# Designing a nanobody against TnpV

The target is the TnpV protein from Bacillota. Its site consists of two helical stretches and the loop between them, with a hydrophobic patch flanked by acidic residues.

Target sequence: MRTEPLMNFSYRQGENGMMYPELQISENPQTDRMPVGRYGKLWKEYMMEKHPHRLSELVAQGKVKEVILKVDEEAEQRKERLIQQFLLKQPMPDTEDTMERAGHMNSLTKQAEEIVLDELVMKVR

Starting nanobody: QVQLVESGGGVVQPGRSLRLSCAASGFTSSIFAMGWYRQAPGKQRELVARISTLDGSTNYADSVKGRFTISRDNSKNTMYLQMNSLKPEDTAVYYCAAESLSRGSGYQVHWGQGTQVTVSS

Backbone model:
């Protein structure tokens, strides 16, 4: 049997993280731009670490994908509403410096994400 | 693809008016602010006017307050800049900008190609 090293850093790493290329060939361009499972992936990781027995039940029922998609959508919708509410209370700085405006939005996005992770993502389902 | 297309620029005499238009298309994410920037030769790009799509509030550079009015037509996804009492100092390339927030890419600023406004005798 051949024993030479066959590992190629780019080839193996790509296969592990390349599930979203198939999503990018969707005939619906709007679908291609949706976040692919970020919060659902975090939820699954949380369940694997903290509630593996419950996750096994959902696997046996064939419901894991359904929950992943639901977590994704609920989390993104909540985050969007929170950011809009935050912007009304902490408006964008009135500056022509786009880096400063980006920093403000990134700060509000991080604040919203912390709430969403706690309320919706790091929860047993 | 996201597009911002400006129109309405030109050459006018001091004291006259122009109306700039910016048509936005191809956005799949929420636009939360739109605005006009300008850049005169040898100068940095500066904000002229901005309008929030959340509550309609507006902001203006001090140099244009009372002379310029930004407005938006929600039904046509079009923003306007009414420029009255134009001065030679208003001579610049005017750029439309849109600020969006998308689920994947986060905060983004999109720019048009610019339209020349020249105010001279």
């Amino acid at each position: 049997m051949r024993t030479e090293p066959l590992m190629n850093f780019s080839y193996r790493q790509g296969e592990n993280g390349m599930m979203y290329p198939e999503l990018q060939i969707s005939e619906n361009p709007q679908t291609d731009r949706m976040p692919v499972g970020r919060y659902g992936k975090l939820w699954k990781e949380y369940m694997m670490e903290k509630h593996p027995h419950r996750l096994s039940e959902l696997v046996a029922q064939g419901k894991v994908k359904e929950v992943i998609l639901k977590v994704d959508e609920e989390a993104e919708q909540r985050k969007e509403r929170l950011i809009q509410q935050f912007l009304l209370k902490q408006p964008m700085p009135d500056t022509e410096d786009t880096m400063e405006r980006a920093g403000h939005m990134n700060s509000l996005t991080k604040q919203a994400e912390e709430i969403v992770l706690d309320e919706l993502v790091m929860k047993v389902r | 693809q996201v597009q911002l297309v400006e129109s309405g620029g030109g050459v006018v005499q001091p004291g006259r008016s122009l109306r700039l238009s910016c048509a936005a298309s191809g956005f799949t994410s929420s636009i939360f602010a739109m605005g006009w920037y300008r850049q005169a030769p040898g100068k940095q790009r500066e904000l002229v006017a901005r309008i929030s799509t959340l509550d309609g509030s507006t902001n203006y550079a001090d140099s244009v307050k009372g002379r310029f009015t930004i407005s938006r037509d929600n039904s046509k996804n079009t923003m306007y800049l009414q420029m009255n009492s134009l001065k030679p100092e208003d001579t610049a390339v005017y750029y439309c900008a849109a600020e969006s927030l998308s689920r994947g890419s986060g905060y983004q600023v999109h720019w048009g190609q610019g339209t020349q406004v020249t105010v001279s005798s």

All structures and binding outcomes here are computational estimates, and none has been measured. Residues are numbered sequentially along each chain, not by an antibody scheme. Mutations are always in the binder and are made on the current lead, initially the starting nanobody.

## Design 1

What does Arg103→Ser + Gly104→Tyr + Val109→Leu do? In CDR3, Arg103 forms salt bridges with target Glu73 and Glu80 and rests on Glu76. Gly104 grazes target Pro35, and Val109 contacts target Thr98.

Prediction: The design underperforms the current lead in silico. The pose shifts: Ser103 hydrogen-bonds to target Glu76, Tyr104 meets target Arg38, and Leu109 keeps the Thr98 contact. Binder Asn59 gains a hydrogen bond to target Asp94, but binder Arg50 loses its salt bridge there. The new contacts probably cannot replace the lost charge pairs.

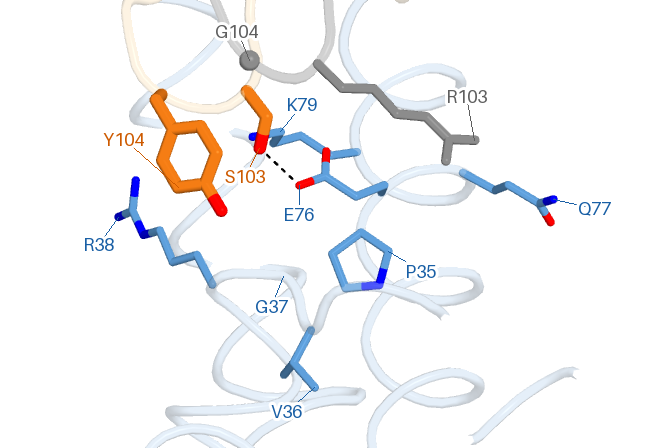
Arg103→Ser + Gly104→Tyr near target Pro35, Arg38 and Glu76, with old side chains gray, new ones orange and target residues blue. In every panel, a dashed line is a polar contact in that particular model; the discussion ignores those that don't recur across predictions.

## Design 2

How does Gly26→Leu + Arg103→Tyr fare? Gly26 in CDR1 has no stable contact, while Arg103 faces the target's glutamates.

Prediction: It is far inferior by the score. No reliable pose emerges, so new contacts are unknown. Tyrosine's inability to form salt bridges is a plausible cause, though Leu26 may contribute.

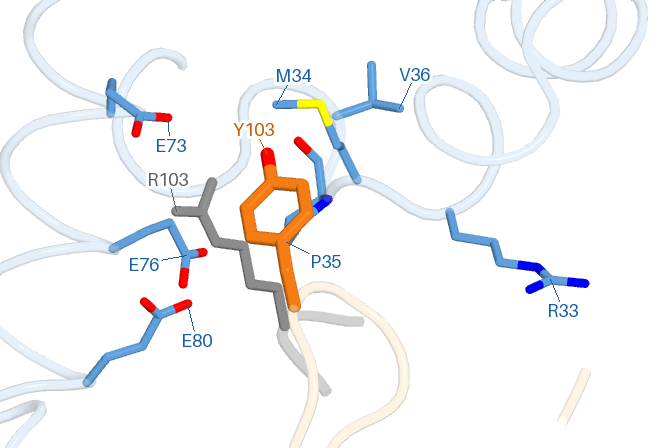
Arg103→Tyr, overlaid on the earlier pose, near target Glu73, Glu76 and Glu80.

## Design 3

What follows from Thr28→Gln + Asp55→Phe + Tyr107→Trp? Thr28 in CDR1 makes no lasting contact, Asp55 in CDR2 touches target Leu88, and Tyr107 in CDR3 lies against target Arg101, Ala102 and Met105.

Prediction: These mutations are predicted to impair binding severely, and the nanobody cannot be placed with confidence. The larger rings may crowd the interface, but no mutation can be singled out.

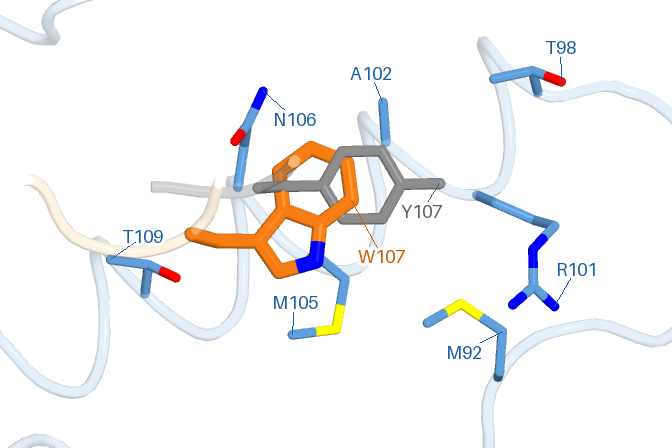
Tyr107→Trp near target Thr98, Arg101, Ala102 and Met105.

## Design 4

How does Leu54→Val + Leu101→Phe + Arg103→Ser compare? Leu54 in CDR2 touches target Leu87, Leu101 in CDR3 sits against target Ile83 and Met105, and Arg103 pairs with target Glu73 and Glu80.

Prediction: It underperforms greatly in silico. Val54 adds target Leu88 to its contacts, Phe101 adds target Thr109, and Ser103 hydrogen-bonds to target Glu76. Yet the shifted pose lacks the salt bridges from binder positions 50 and 103, along with some CDR3 packing on target Thr98 and Arg101. Those losses seem to outweigh the gains.

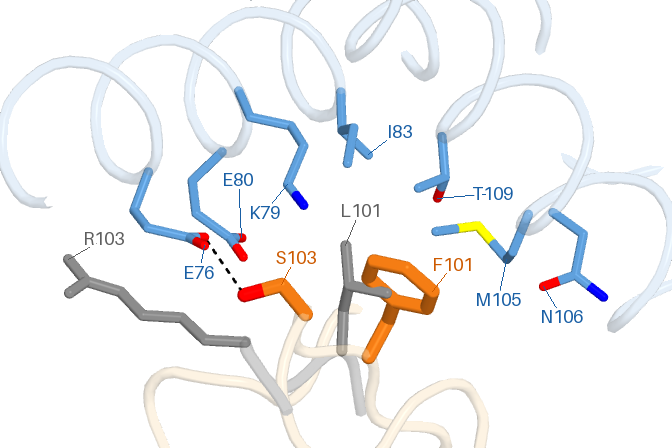
Leu101→Phe + Arg103→Ser near target Glu76, Glu80, Ile83, Met105 and Thr109.

## Design 5

What is the effect of Asn59→Thr + Leu101→Phe + Tyr107→Asp? Asn59 in CDR2 contacts target Asp94, while Leu101 and Tyr107 both touch target Met105.

Prediction: The score puts it far below the current lead, with no dependable pose. Aspartate puts a charge where a ring covered partly nonpolar surface, a likely cost that cannot be separated from the other mutations.

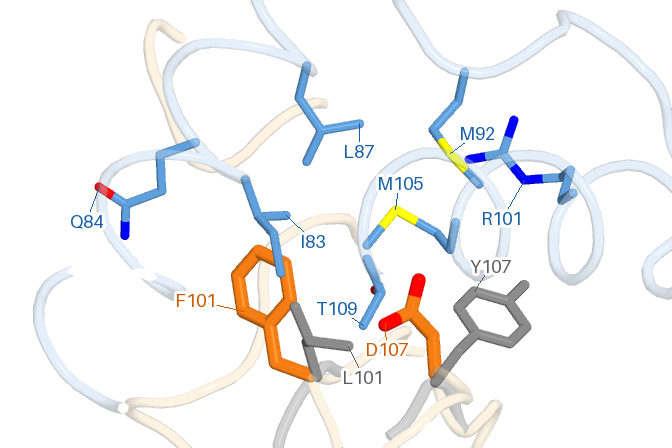
Leu101→Phe + Tyr107→Asp, overlaid on the earlier pose, near target Ile83, Arg101 and Met105.

## Design 6

What happens with Phe32→Val + Gly104→Tyr? Phe32 in CDR1 nestles against target Leu87, Met92 and Met105. Gly104 only brushes target Pro35.

Prediction: The pair is predicted to impair binding greatly, and the pose is uncertain. Valine may be too short for the hydrophobic patch, or CDR3 may need glycine's flexibility.

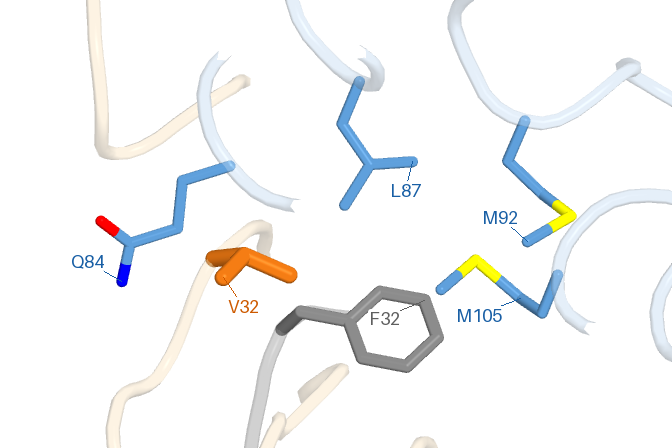
Phe32→Val near target Leu87, Met92 and Met105.

## Design 7

How does Arg103→Ser + Gly104→Tyr perform? These neighbours respectively engage the target's glutamates and skim its Pro35.

Prediction: It is much inferior by the score and has no trustworthy pose. Design 1 differs only by carrying Leu109 and loses less, suggesting that this leucine helps in that background.

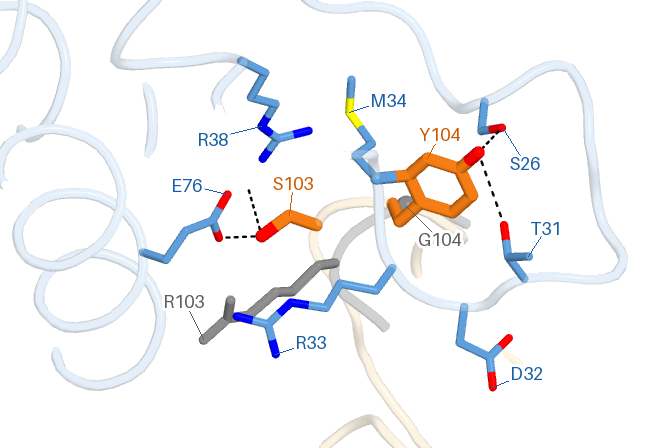
Arg103→Ser + Gly104→Tyr with target Arg33, Met34, Arg38 and Glu76.

## Design 8

What comes of Thr28→Ile + Ala33→Glu? In CDR1, Thr28 has no regular partner and Ala33 just reaches target Arg101.

Prediction: In silico, the design underperforms. Glu33 forms a salt bridge with target Arg101 and Ile28 stays unengaged, while the pose shifts and binder Val109 loses its packing on target Thr98. Binder Glu99 already pairs with that arginine in the current lead, so another carboxylate may not repay the cost of shedding water.

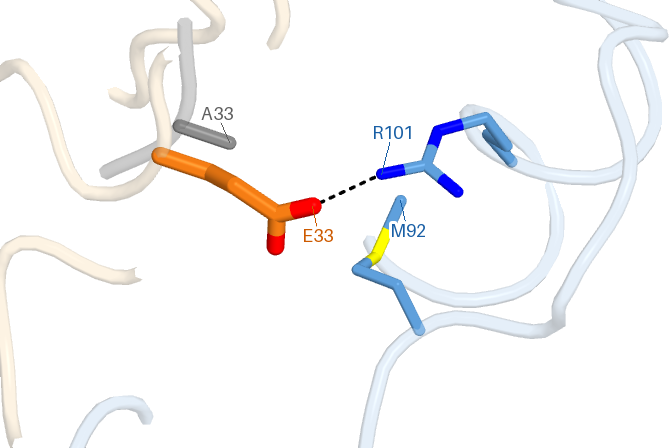
Ala33→Glu near target Met92 and Arg101.

## Design 9

What does Ser30→Phe + Leu54→Val do? Ser30 in CDR1 has no stable contact, and Leu54 touches target Leu87.

Prediction: The design outperforms the starting nanobody in silico and becomes the current lead. Phe30 lies along target Glu80, Gln84 and Leu87, and Val54 touches target Leu87 and Leu88, although the shifted pose loosens binder Val109 from target Thr98. The ring's new coverage of the helix probably helps, but the mutations are not tested separately.

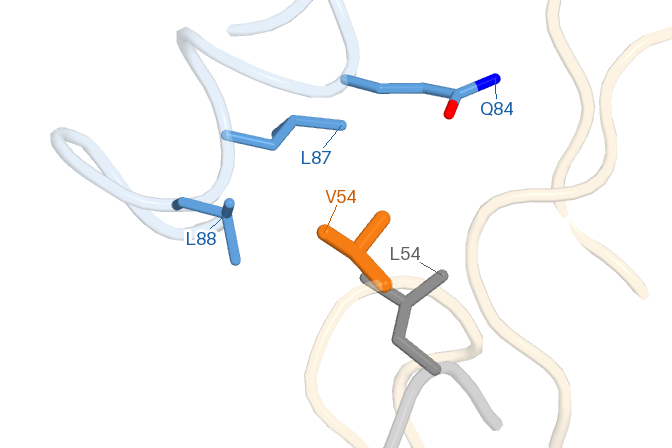
Leu54→Val near target Gln84, Leu87 and Leu88.

## Design 10

How does Arg103→Ser + Gln108→Leu fare? Arg103 now pairs with target Glu73 and leans on Glu76. Gln108 in CDR3 makes no lasting contact.

Prediction: It is predicted to impair binding sharply. The pose moves, and neither new residue holds a contact. The missing salt bridge is the simplest explanation.

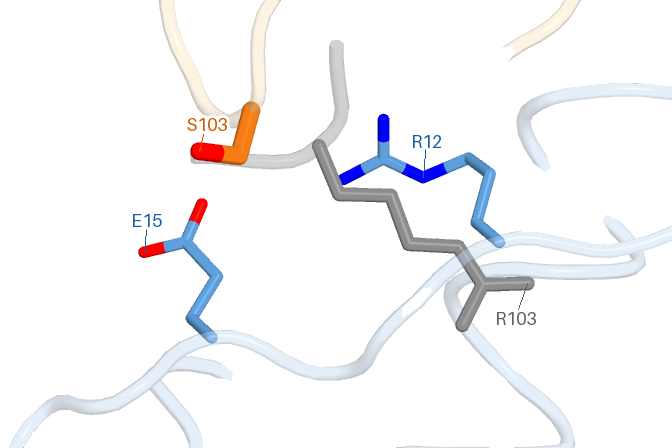
Arg103→Ser, with the old binder overlaid on the new pose, near target Arg12 and Glu15.

## Design 11

What follows from Phe30→Gly + Arg103→Pro? Phe30 covers target Glu80, Gln84 and Leu87, and Arg103 engages target Glu73 and Glu76.

Prediction: By the score, it is far inferior. In an altered pose, Gly30 scarcely reaches target Glu80, and Pro103 touches target Glu76 with no charge to offer. Losing both aromatic packing and a salt bridge probably explains the drop.

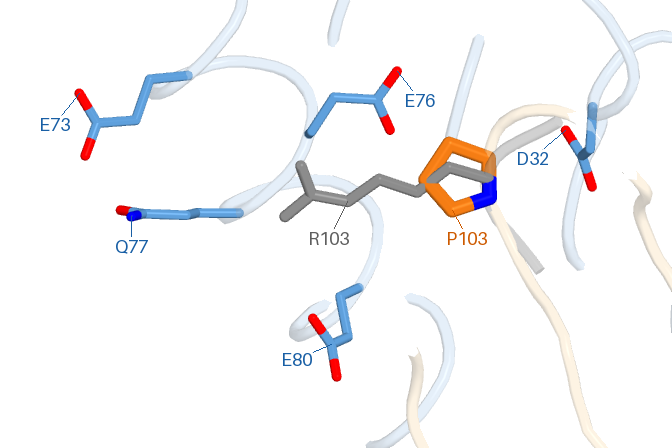
Arg103→Pro near target Glu73, Glu76 and Glu80.

## Design 12

How does Phe32→Trp + Val54→Ile + Tyr107→Asn compare? Phe32 contacts target Leu87, Met92 and Met105, and Val54 contacts target Leu87 and Leu88. Tyr107 spans target Thr98, Arg101, Ala102 and Met105.

Prediction: It underperforms heavily in silico, leaving no reliable pose to inspect. Asparagine may cover too little of the helix, or tryptophan may be too bulky.

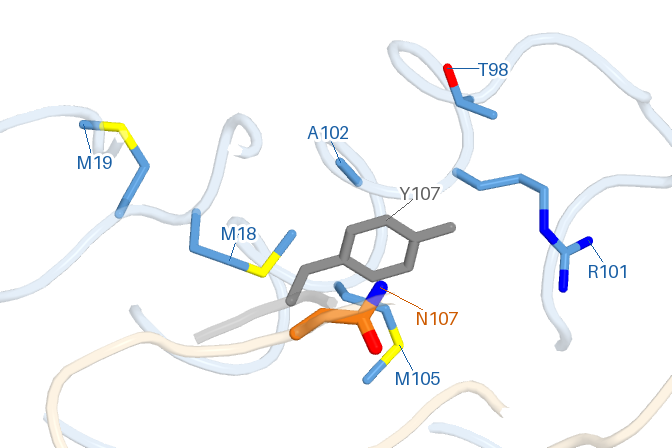
Tyr107→Asn with target Thr98, Arg101, Ala102 and Met105.

## Design 13

What happens with Phe32→Ile + Leu101→Tyr + Val109→Leu? Phe32 sits on target Leu87, Met92 and Met105, Leu101 touches target Ile83 and Met105, and Val109 now grazes target Thr98.

Prediction: The combination is predicted to improve binding and becomes the current lead. Ile32 keeps both methionines, and Leu109 settles against target Thr98. Tyr101 retains leucine's contacts, reaches target Glu80 and hydrogen-bonds to target Lys79. As the pose shifts, binder Tyr107 leaves target Arg101. Tyrosine plausibly suits position 101, where nonpolar and charged surfaces meet, but the gain belongs to the set.

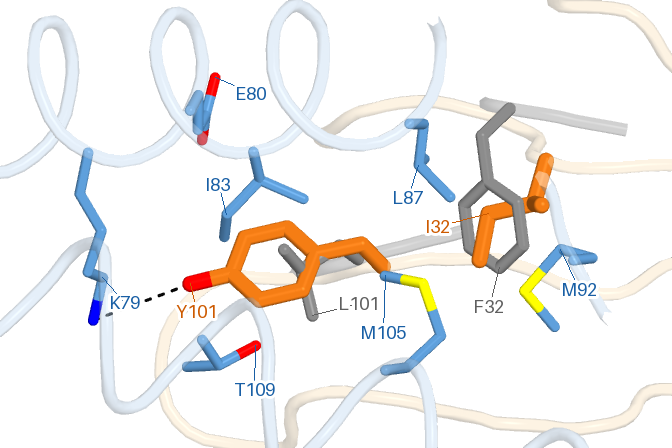
Phe32→Ile + Leu101→Tyr near target Lys79, Glu80, Ile83, Met92 and Met105.

## Design 14

What is the effect of Ile31→Phe + Ser52→Tyr? Neither Ile31 in CDR1 nor Ser52 in CDR2 consistently touches the target.

Prediction: Superior by the score, this becomes the current lead. Tyr52 rests on target Met92 and hydrogen-bonds to target Arg101, making it a likelier contributor than the unengaged Phe31. The pose shifts, bringing binder Ser29 and Phe30 against target Glu80. Framework Tyr37 replaces binder Leu47 in hydrogen-bonding to target Glu96, while binder Arg50 loses its bonds to target Asp94 and Thr95.

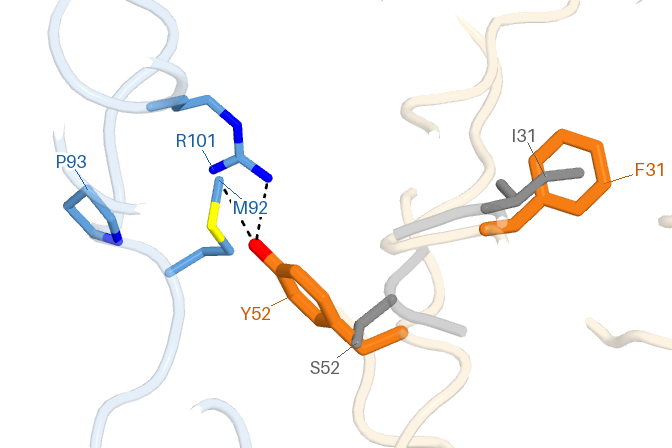
Ile31→Phe + Ser52→Tyr with target Met92, Pro93 and Arg101.

## Design 15

What comes of Phe30→Gly + Tyr52→Asn? Phe30 now lies on target Glu80, Ile83 and Gln84, and Tyr52 engages target Met92 and Arg101.

Prediction: It underperforms by a wide margin in silico, and its placement is uncertain. Removing both rings probably leaves gaps in separate parts of the interface.

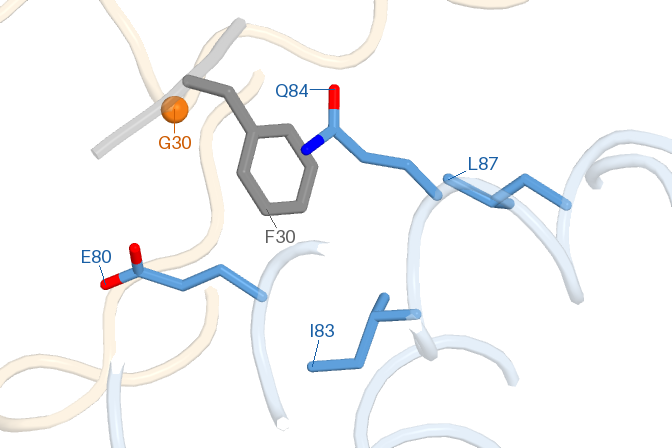
Phe30→Gly, overlaid on the earlier pose, near target Glu80, Ile83 and Gln84.

## Design 16

How does Val54→Leu + Arg103→Ser perform? Val54 touches target Leu88, while Arg103 bridges to target Glu73 and Glu80 and rests on Glu76.

Prediction: The pair is predicted to impair binding greatly. In the shifted pose, Leu54 reaches target Gln84, Leu87 and Leu88, and Ser103 hydrogen-bonds to target Glu76 and Lys79. However, the salt bridges from position 103 vanish, and target Glu80 loses its hydrogen bond with binder Ser29 and its packing with binder Tyr101. Neutral hydrogen bonds again appear a poor substitute for arginine's charge.

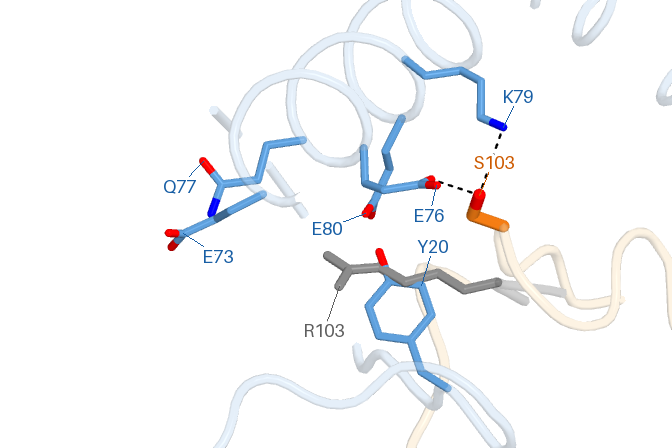
Arg103→Ser near target Glu73, Glu76, Lys79 and Glu80.

## The resulting nanobody

Design 14 is the overall best, far superior to the start by the score. It carries Ser30→Phe + Ile31→Phe + Phe32→Ile + Ser52→Tyr + Leu54→Val + Leu101→Tyr + Val109→Leu.

Final sequence: QVQLVESGGGVVQPGRSLRLSCAASGFTSFFIAMGWYRQAPGKQRELVARIYTVDGSTNYADSVKGRFTISRDNSKNTMYLQMNSLKPEDTAVYYCAAESYSRGSGYQLHWGQGTQVTVSS

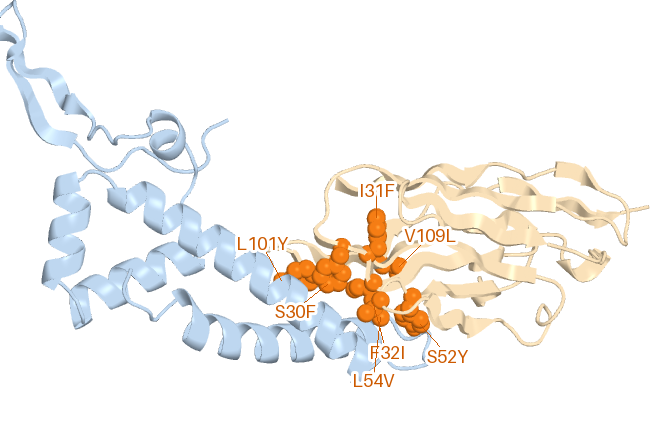
The whole final complex, with the target pale blue, the binder pale orange and side chains that differ from the start as orange spheres.

## What this target wants from a binder

The predictions favor a long, positive side chain at binder position 103, facing target Glu73 and Glu80. Every design that replaces this arginine underperforms, although each also carries other mutations. In the final model, binder Glu99 also pairs with target Arg101, and binder Arg50 and Tyr37 hold target Glu96.

Between these polar anchors, the predictions favor aromatic binder residues: Phe30 and Tyr101 around target Glu80 and Ile83, Tyr52 at target Met92 and Arg101, and Tyr107 over target Thr98, Ala102 and Met105. Aliphatic side chains complete the fit, with binder Ile32 on target Met92 and Met105 and binder Val54 on target Leu88.

With the caveat that mutations come in groups, the predictions argue against replacing binder Arg103 or Tyr107, stripping the rings from positions 30 and 52, or introducing valine or tryptophan at 32, glutamate at 33 or tyrosine at 104.